# An antibody Fv against ribosomal protein bS6

The starting design was an antibody Fv modelled across the β-sheet and neighbouring loops of bS6, a protein of the bacterial small ribosomal subunit. The binding effects described here, like the structures behind them, were computed rather than measured.

Target sequence: MIIERRCRMHKYEAMVIVKPDLSDEDKKILFKQIDDAIVKNGGQITQSGVWAERRKLYFPIKKFMEGIYYLSAFTAPAAAVKEVRSIFRINENILRVLFTRMDN

Starting heavy and light chains: VH: EVQLVQSGAEVKKPGSSVKVSCKASGYTFGFHFYNWVRQAPGQGLEWMGEISDALGMLFYAQKFQGRVTITADKSTSTAYMELSSLRSEDTAVYYCARQGVSFNRGINKTYWGQGTTVTVSS VL: DIQMTQSPSSLSASVGDRVTITCRISENVYKYLAWYQQKPGKAPKLLIYAASNLEDGVPSRFSGSGSGTDFTLTISSLQPEDFATYYCQHTYGGPSTFGQGTKLEIK

Predicted starting complex, target first:
Amino acid sequence: MIIERRCRMHKYEAMVIVKPDLSDEDKKILFKQIDDAIVKNGGQITQSGVWAERRKLYFPIKKFMEGIYYLSAFTAPAAAVKEVRSIFRINENILRVLFTRMDN
Amino acid sequence: EVQLVQSGAEVKKPGSSVKVSCKASGYTFGFHFYNWVRQAPGQGLEWMGEISDALGMLFYAQKFQGRVTITADKSTSTAYMELSSLRSEDTAVYYCARQGVSFNRGINKTYWGQGTTVTVSS
Amino acid sequence: DIQMTQSPSSLSASVGDRVTITCRISENVYKYLAWYQQKPGKAPKLLIYAASNLEDGVPSRFSGSGSGTDFTLTISSLQPEDFATYYCQHTYGGPSTFGQGTKLEIK
Repeated sequence: MIIERRCRMHKYEAMVIVKPDLSDEDKKILFKQIDDAIVKNGGQITQSGVWAERRKLYFPIKKFMEGIYYLSAFTAPAAAVKEVRSIFRINENILRVLFTRMDN
Repeated sequence: EVQLVQSGAEVKKPGSSVKVSCKASGYTFGFHFYNWVRQAPGQGLEWMGEISDALGMLFYAQKFQGRVTITADKSTSTAYMELSSLRSEDTAVYYCARQGVSFNRGINKTYWGQGTTVTVSS
Repeated sequence: DIQMTQSPSSLSASVGDRVTITCRISENVYKYLAWYQQKPGKAPKLLIYAASNLEDGVPSRFSGSGSGTDFTLTISSLQPEDFATYYCQHTYGGPSTFGQGTKLEIK
């Protein structure tokens, strides 16, 4: 009871930038993998989807000049964000991942 | 509901620099972009650059590359634009604008500062 | 360099008229184009984002269409408060630009 009150859930958004040359099927699989990684690590997704289908990158990443920007809004403990970030960084189809807090 | 408040008007001599601030209040969490746009008297809008602190993005218009520096301070929710080596043609109103990146429509609105008049004269 | 050209540069119209303003862009920006309204002495106001999405609080008489390199802003029935200058801006990412503007004047 008291231990559960110390496990704070915070609101986050993750911007996951993925390779633009994936097939529709492979994109669908990847977006599911992204959502599943968040949920498996104690997150609850409130909304997710493509924010920008094709958008220029600030600098080329793995020689790609554009990316697909996938936005996921979720709640999770802070420890989950660290674990999910590690999972995303090793995925060859993910070019960049960024997290931000949406609450205090 | 986000409000952007810019620093006050400046009168500058040619060859000097100006730094304009843009402080956001209200809902300031999340991914967002600050844009800097200027407008000389009687002229159209001129995009200068943008920064997204949370997304690690920084772009400058080629015209201002080397003279403009755009920064953000997340702890104070303030963006800055500094323009160096001022000339008389830099006389303009300088605007900041902020756009959120979110599914929440209130956060996605583009908000504009009130503008900062910079006058460059000898 | 992305070039953005608005047509017309100025336009005279009467209250109740249907008005169209076009924006032609030198490279494909997909749907990532915004339209702004500006009145003298005021900051610009966003009307349309991502080519066709109406910003909250903007009257439904405003609409946007197009993709790629050709975009259109339409005002279906002009009101007195619509006399202003209109700008397009690409929002595709990277360095951006504005069109030169279209001044809409009362006839």

Residues are numbered sequentially along each chain, not by an antibody scheme. Heavy F31, in CDR-H1, lay on the target's sheet, while heavy Y27 and F29 met its C-terminal tail. CDR-H2 reached target M15, Y58, Y69, R96 and L98, and CDR-H3 covered the region around target W51 and L71. The light chain held the target loop from E53 to K56. Each step was compared with the baseline, the best design up to that point.

## Step 1: heavy F31→L

With heavy F31→L, predicted binding was weaker. The phenylalanine had rested against target E13, A14, M15, L71, L98, F99 and T100, whereas leucine reached only M15. Heavy F29 also lost part of its hold on the tail, and light E27 its salt bridge to target K56. Hydrophobicity alone apparently could not replace a broad, flat ring.

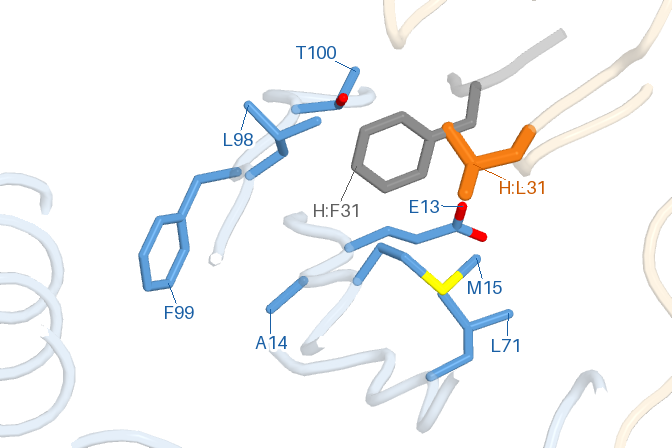
Heavy F31→L beside target M15, L71 and L98, with the old side chain gray, the new one orange and target residues blue. Here and below, any dashes link polar atoms that lie close in one sampled model; the text follows the consensus of the predictions, so the two can differ.

## Step 2: light Y92→R

Light Y92→R was predicted to be deleterious. This CDR-L3 tyrosine had lain along target R54, R55 and K56, hydrogen-bonding to E66 and pairing backbones with K56. Arginine only grazed target W51, and the Fv shifted, gaining CDR-H2 contacts but losing tail contacts. A positive charge probably suited this basic loop poorly.

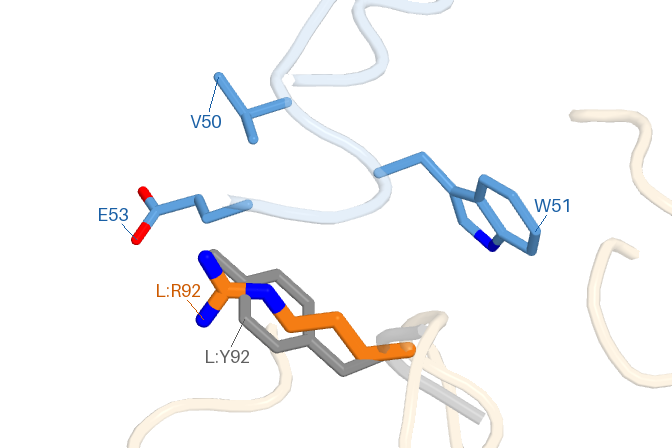
Light Y92→R near target V50, W51 and E53, with the old binder laid onto the new pose.

## Step 3: heavy G56→W

Heavy G56→W left predicted affinity about level and was not kept. Glycine had hardly reached target R96; tryptophan settled against both R96 and L98, and light K31 gained a salt bridge to target E53. Heavy L55, however, lost its backbone hydrogen bond to R96, which may have offset the gains.

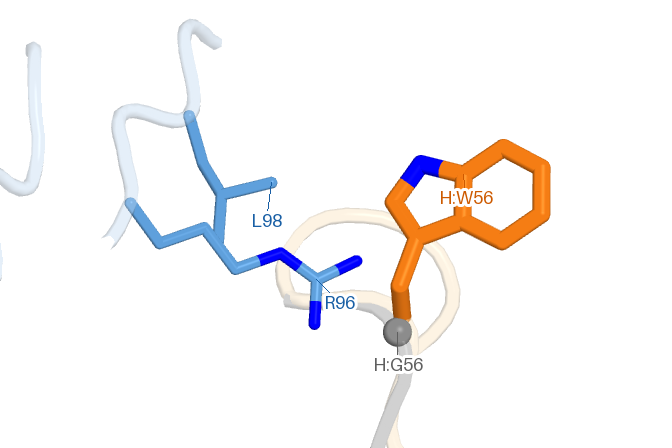
Heavy G56→W with target R96 and L98.

## Step 4: heavy F31→H + heavy F103→L

The variant carrying heavy F31→H + heavy F103→L was predicted to bind more weakly. Histidine hydrogen-bonded to target T100 but no longer reached A14, L71 or F99. In CDR-H3, leucine retained target Q47, S48 and L71 but gave up A73. Tail contacts also receded. Both smaller side chains covered less of the sheet, and either could have been responsible.

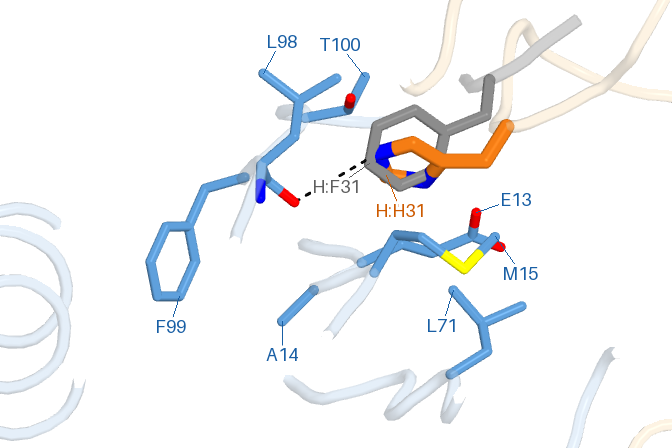
Heavy F31→H among target E13, M15, L98 and T100.

## Step 5: heavy L58→P + light E27→Y

Together, heavy L58→P + light E27→Y were predicted to be neutral, and the baseline stood. Proline, which has no amide hydrogen, lost the backbone hydrogen bond to target Y58. Tyrosine gave up the salt bridge to target K56 and found no steady partner. Either these polar links mattered little, or new CDR-H2 packing on target L57 and R96 compensated.

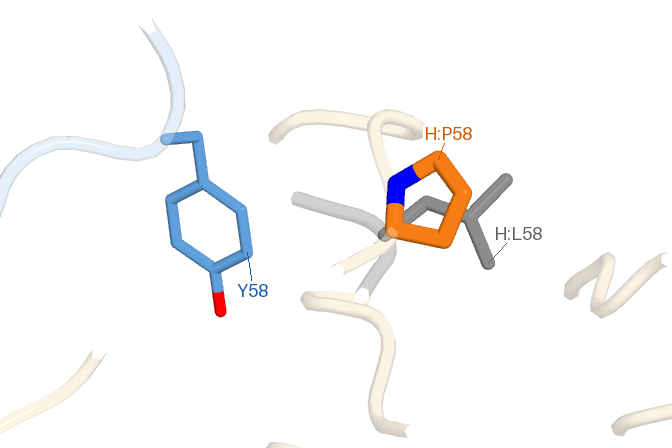
Heavy L58→P next to target Y58.

## Step 6: heavy F31→S + light Y30→F

Predicted affinity fell sharply with heavy F31→S + light Y30→F. No reliable pose emerged, so new contacts could not be read. Serine removed the ring that had covered the sheet, while the light mutation removed only a hydroxyl from a ring beside target R54. Step 1 made the serine the likelier cause, without proving it.

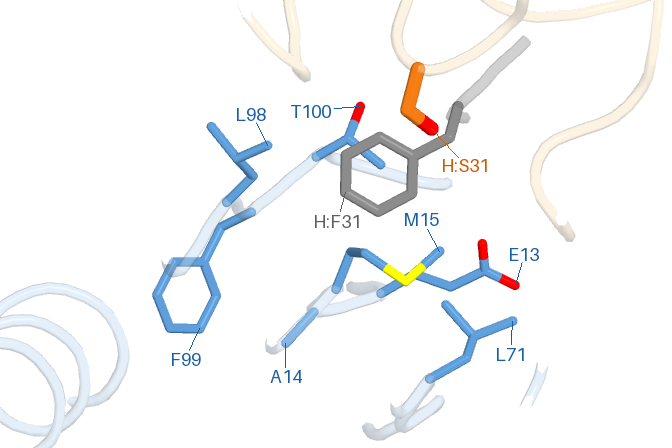
Heavy F31→S near target M15, L71 and L98, with the variant laid onto the earlier design's pose.

## Step 7: heavy F29→W + heavy G30→T

Heavy F29→W + heavy G30→T made little difference to predicted binding, and neither was retained. Position 29 left the target's tail, its tryptophan lying on E13 and A73 instead. Threonine hydrogen-bonded to target E13 through side chain and backbone, where glycine had only skimmed T100 to M102. CDR-H1 seemed to have traded one set of contacts for a comparable one.

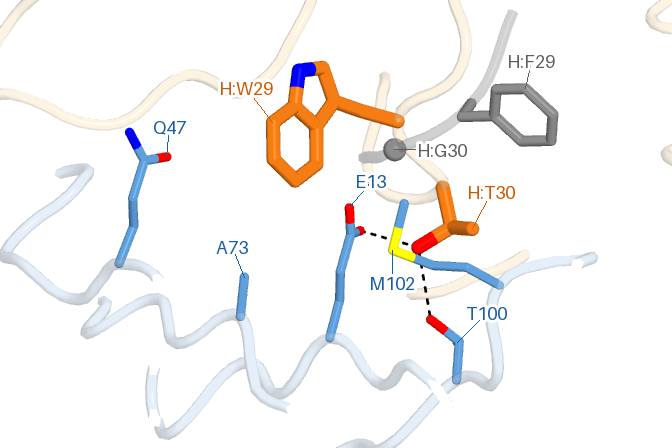
Heavy F29→W + heavy G30→T near target E13, A73 and M102, with the old binder laid onto the new pose.

## Step 8: heavy F29→S

Heavy F29→S was predicted to bind more tightly and became the baseline. Phenylalanine had touched target M102, D103 and N104, while serine kept only M102. The contacts alone did not explain the gain. A small polar residue may simply have sat more comfortably beside this partly polar tail.

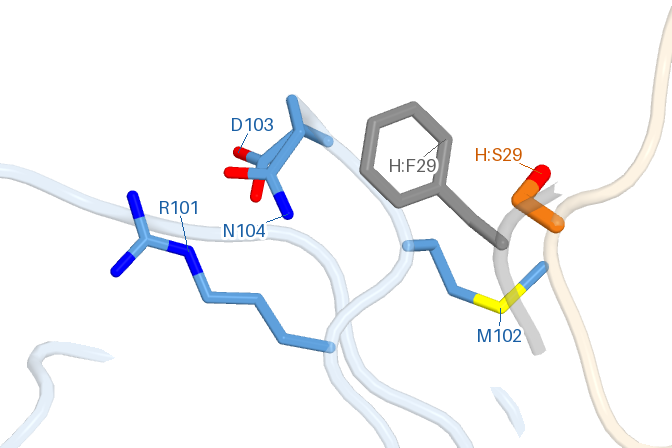
Heavy F29→S beside target R101, M102, D103 and N104.

## Step 9: heavy S29→L + heavy F33→I

Heavy S29→L + heavy F33→I gave what was expected to be a weaker binder. Leucine touched target M102 just as serine had. Isoleucine, though, scarcely reached target W51 and R55, against which the phenylalanine had packed, and CDR-H2 lost packing on target Y58 and Y69. The missing ring was a plausible cause, although leucine may also have undone the serine's benefit.

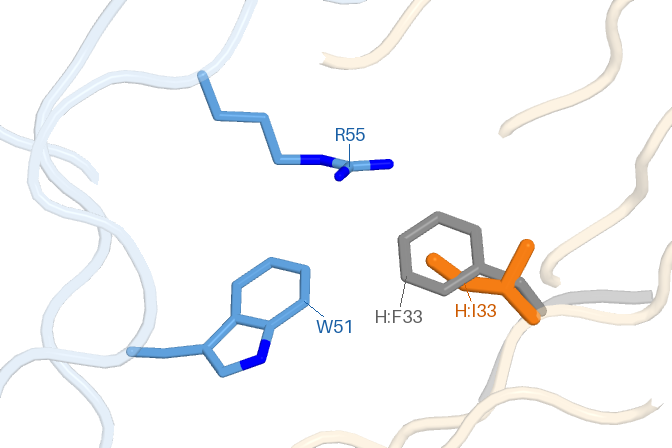
Heavy F33→I with target W51 and R55.

## Step 10: heavy F31→L + heavy G56→S

Predicted binding was much weaker after heavy F31→L + heavy G56→S. Leucine again packed only against target M15, now with a backbone hydrogen bond to E13. Serine, like glycine, merely brushed target R96. The vacated sheet echoed step 1, but the larger penalty could have reflected either the serine or the changed baseline.

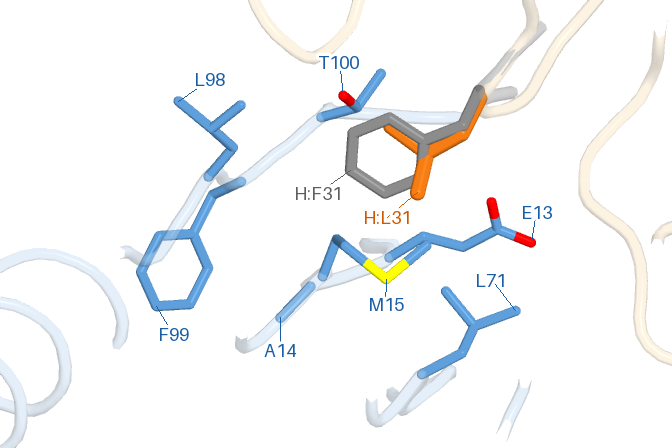
Heavy F31→L over target E13, M15, L71 and L98.

## Step 11: heavy L55→F + heavy M57→T

Predicted affinity rose with heavy L55→F + heavy M57→T, and both were carried forward. Phenylalanine preserved leucine's packing on target M15 and L98 and its backbone hydrogen bond to R96, and also reached Y69. Threonine met target Y58, whereas methionine had met Y69. The pair plausibly shared this aromatic surface better, despite a lost salt bridge between heavy E50 and target R55. Neither was tested alone.

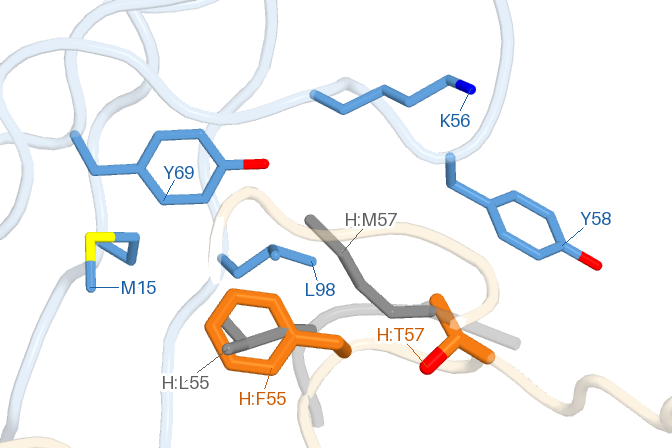
Heavy L55→F + heavy M57→T among target M15, Y58, Y69 and L98.

## Step 12: heavy F31→L + light Y30→R

Heavy F31→L + light Y30→R was predicted to be strongly deleterious. Leucine covered only target M15 and T100. Light Y30 had packed against target R54 and E66 and hydrogen-bonded to the latter; arginine lost E66 and placed its positive charge close to R54. Repulsion probably compounded the poorer coverage of the sheet.

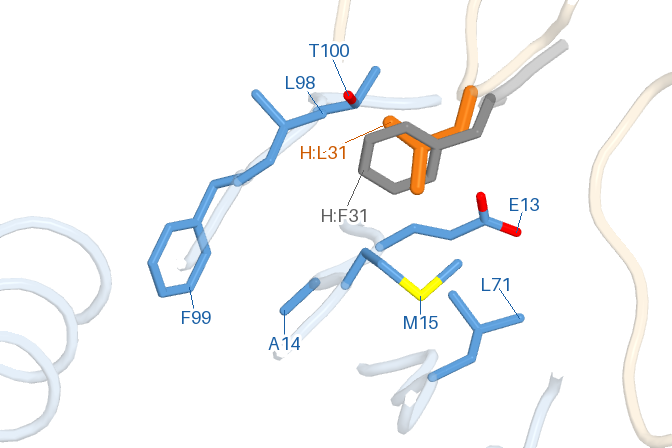
Heavy F31→L near target M15, L98 and T100.

## Step 13: heavy F31→A + heavy F59→K

With heavy F31→A + heavy F59→K, the Fv was expected to be a far weaker binder. Alanine made a backbone hydrogen bond to target E13 but none of the ring's packing. Lysine still lay against target Y58, as phenylalanine had. The contacts therefore pointed mainly to position 31, though a cost from lysine could not be excluded.

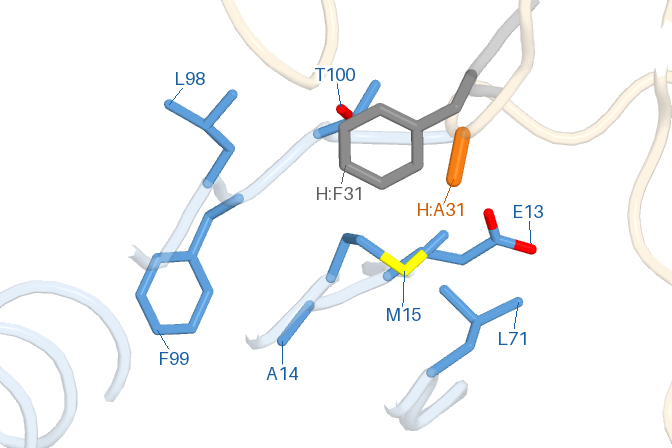
Heavy F31→A facing target E13, M15, L71 and L98.

## Step 14: heavy Y27→T + heavy Q99→L

Predicted binding was stronger with heavy Y27→T + heavy Q99→L, which formed the new baseline. Threonine gave up tyrosine's packing on target M102 and only grazed N104. Position 99, in CDR-H3, had no steady target contact before or after. The gains appeared elsewhere: heavy S29 reached target D103, and heavy S102 and the F103 backbone hydrogen-bonded to target E13. Either mutation might have helped the loops settle.

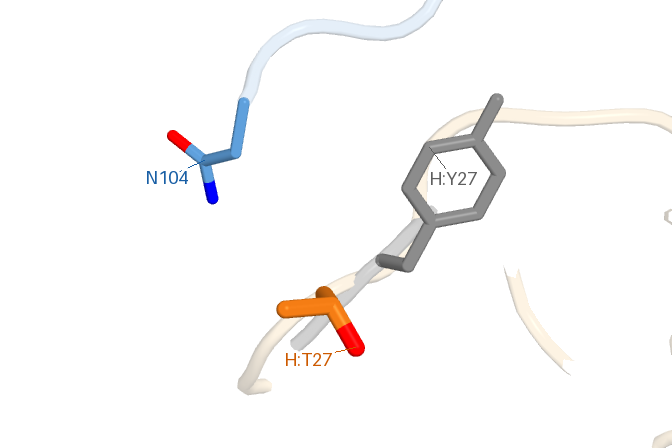
Heavy Y27→T near target N104, with the old binder laid onto the new pose.

## Step 15: heavy V101→P + light T91→Y

Heavy V101→P + light T91→Y was predicted to bind much more weakly. Proline lost valine's contact with target W51, while tyrosine kept threonine's backbone hydrogen bond to target R55. Heavy F103 lost its bond to target E13, and heavy S29 released target D103. Proline may have distorted CDR-H3, although crowding by the tyrosine was also possible.

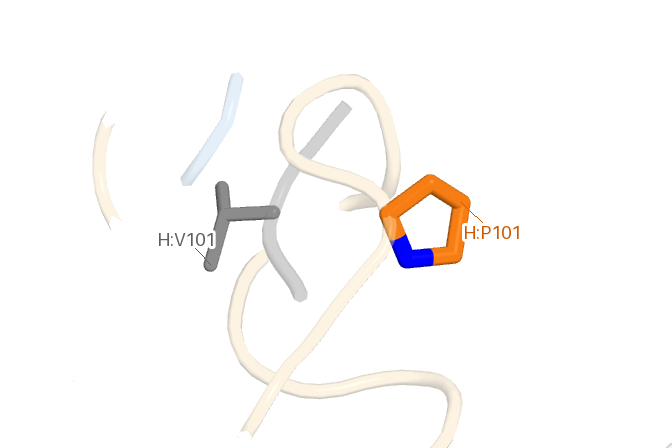
Heavy V101→P, with the old binder laid onto the new pose and no target residue close enough to draw.

## Step 16: heavy G30→S

On its own, heavy G30→S lowered predicted affinity. Glycine had made only glancing contact with target T100 and M102. Serine hydrogen-bonded to target E13 and T100, but neighbouring heavy S29 lost M102 and D103, including a hydrogen bond to the D103 backbone. As in step 7, bonding from position 30 accompanied a retreat from the tail, a trade that seemed costlier in this baseline.

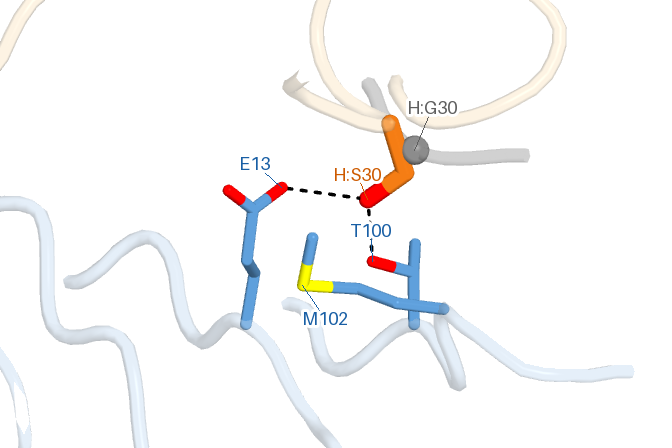
Heavy G30→S with target E13, T100 and M102.

## Step 17: heavy F103→L + light Y92→W

The combination heavy F103→L + light Y92→W was predicted to be deleterious. Leucine lost target A73 and the backbone hydrogen bond to E13. Tryptophan kept the backbone pairing with target K56 and bonded to the R54 backbone, but lost packing on R54 and R55 and the hydrogen bond to E66. Heavy S29 also released target D103. Either substitution could have contributed.

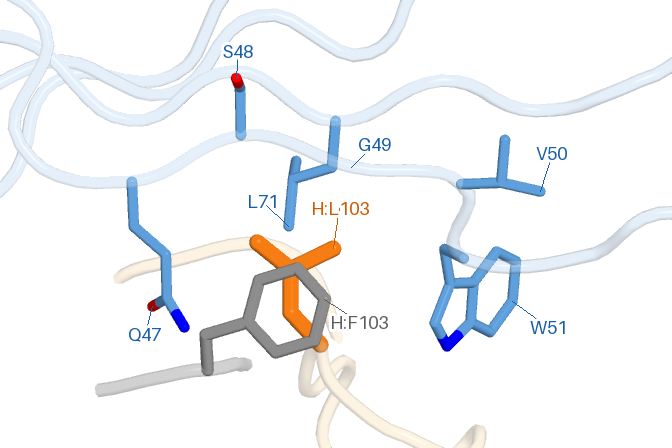
Heavy F103→L near target Q47, S48, G49 and L71, with the old binder laid onto the new pose.

## Step 18: heavy T27→Y + light Y92→W

Predicted affinity fell with heavy T27→Y + light Y92→W. The restored tyrosine found no steady contact, where threonine had grazed target N104. Tryptophan again touched target K56 and E66 without packing on R54 and R55 or hydrogen-bonding to E66. This recurring pattern suggested that tyrosine fitted light position 92 better, although tryptophan was never tested alone.

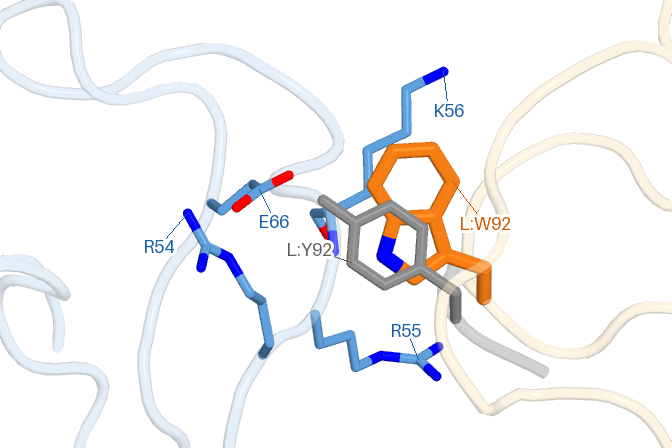
Light Y92→W beside target R54, R55, K56 and E66.

## The final design

The best design came from step 14 and carried heavy Y27→T + F29→S + L55→F + M57→T + Q99→L, with the light chain unchanged. It was predicted to bind far more tightly than the start, with a confidently modelled interface.

Final heavy and light chains: VH: EVQLVQSGAEVKKPGSSVKVSCKASGTTSGFHFYNWVRQAPGQGLEWMGEISDAFGTLFYAQKFQGRVTITADKSTSTAYMELSSLRSEDTAVYYCARLGVSFNRGINKTYWGQGTTVTVSS VL: DIQMTQSPSSLSASVGDRVTITCRISENVYKYLAWYQQKPGKAPKLLIYAASNLEDGVPSRFSGSGSGTDFTLTISSLQPEDFATYYCQHTYGGPSTFGQGTKLEIK

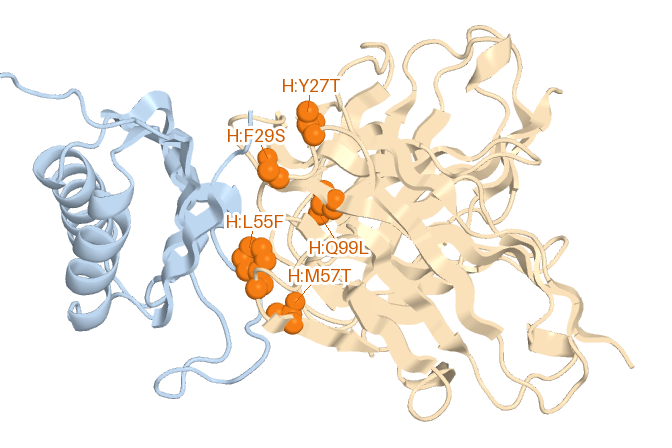
The final complex, with the target pale blue, the binder pale orange and side chains that differ from the start as orange spheres.

## What bS6 asked of a binder

The predictions favored aromatic rings on the target's sheet, above all phenylalanine at heavy 31, spanning target M15, L71, L98 and their neighbours. Every variant that replaced it fared worse. Paired mutations also supported phenylalanine at heavy 33 beside target W51, at heavy 103 beside target L71 and A73, and at heavy 55 beside target M15, Y69 and L98, the last accompanied by threonine at heavy 57.

Near the target's tail, the models preferred small residues: serine at heavy 29, glycine at heavy 30 and, together with leucine at heavy 99, threonine at heavy 27. The preferred CDR-H3 kept heavy V101 against target W51 and offered hydrogen bonds to target E13. On the basic loop, tyrosines at light 30 and 92 were favored, supplying rings for target R54 to K56 and hydroxyls suited to target E66.

The predictions argued against shrinking the rings on the sheet, placing positive charge beside the basic loop and, less certainly, introducing proline at heavy 101. Extra hydrogen bonds or packing brought no predicted gain when they displaced neighbouring contacts.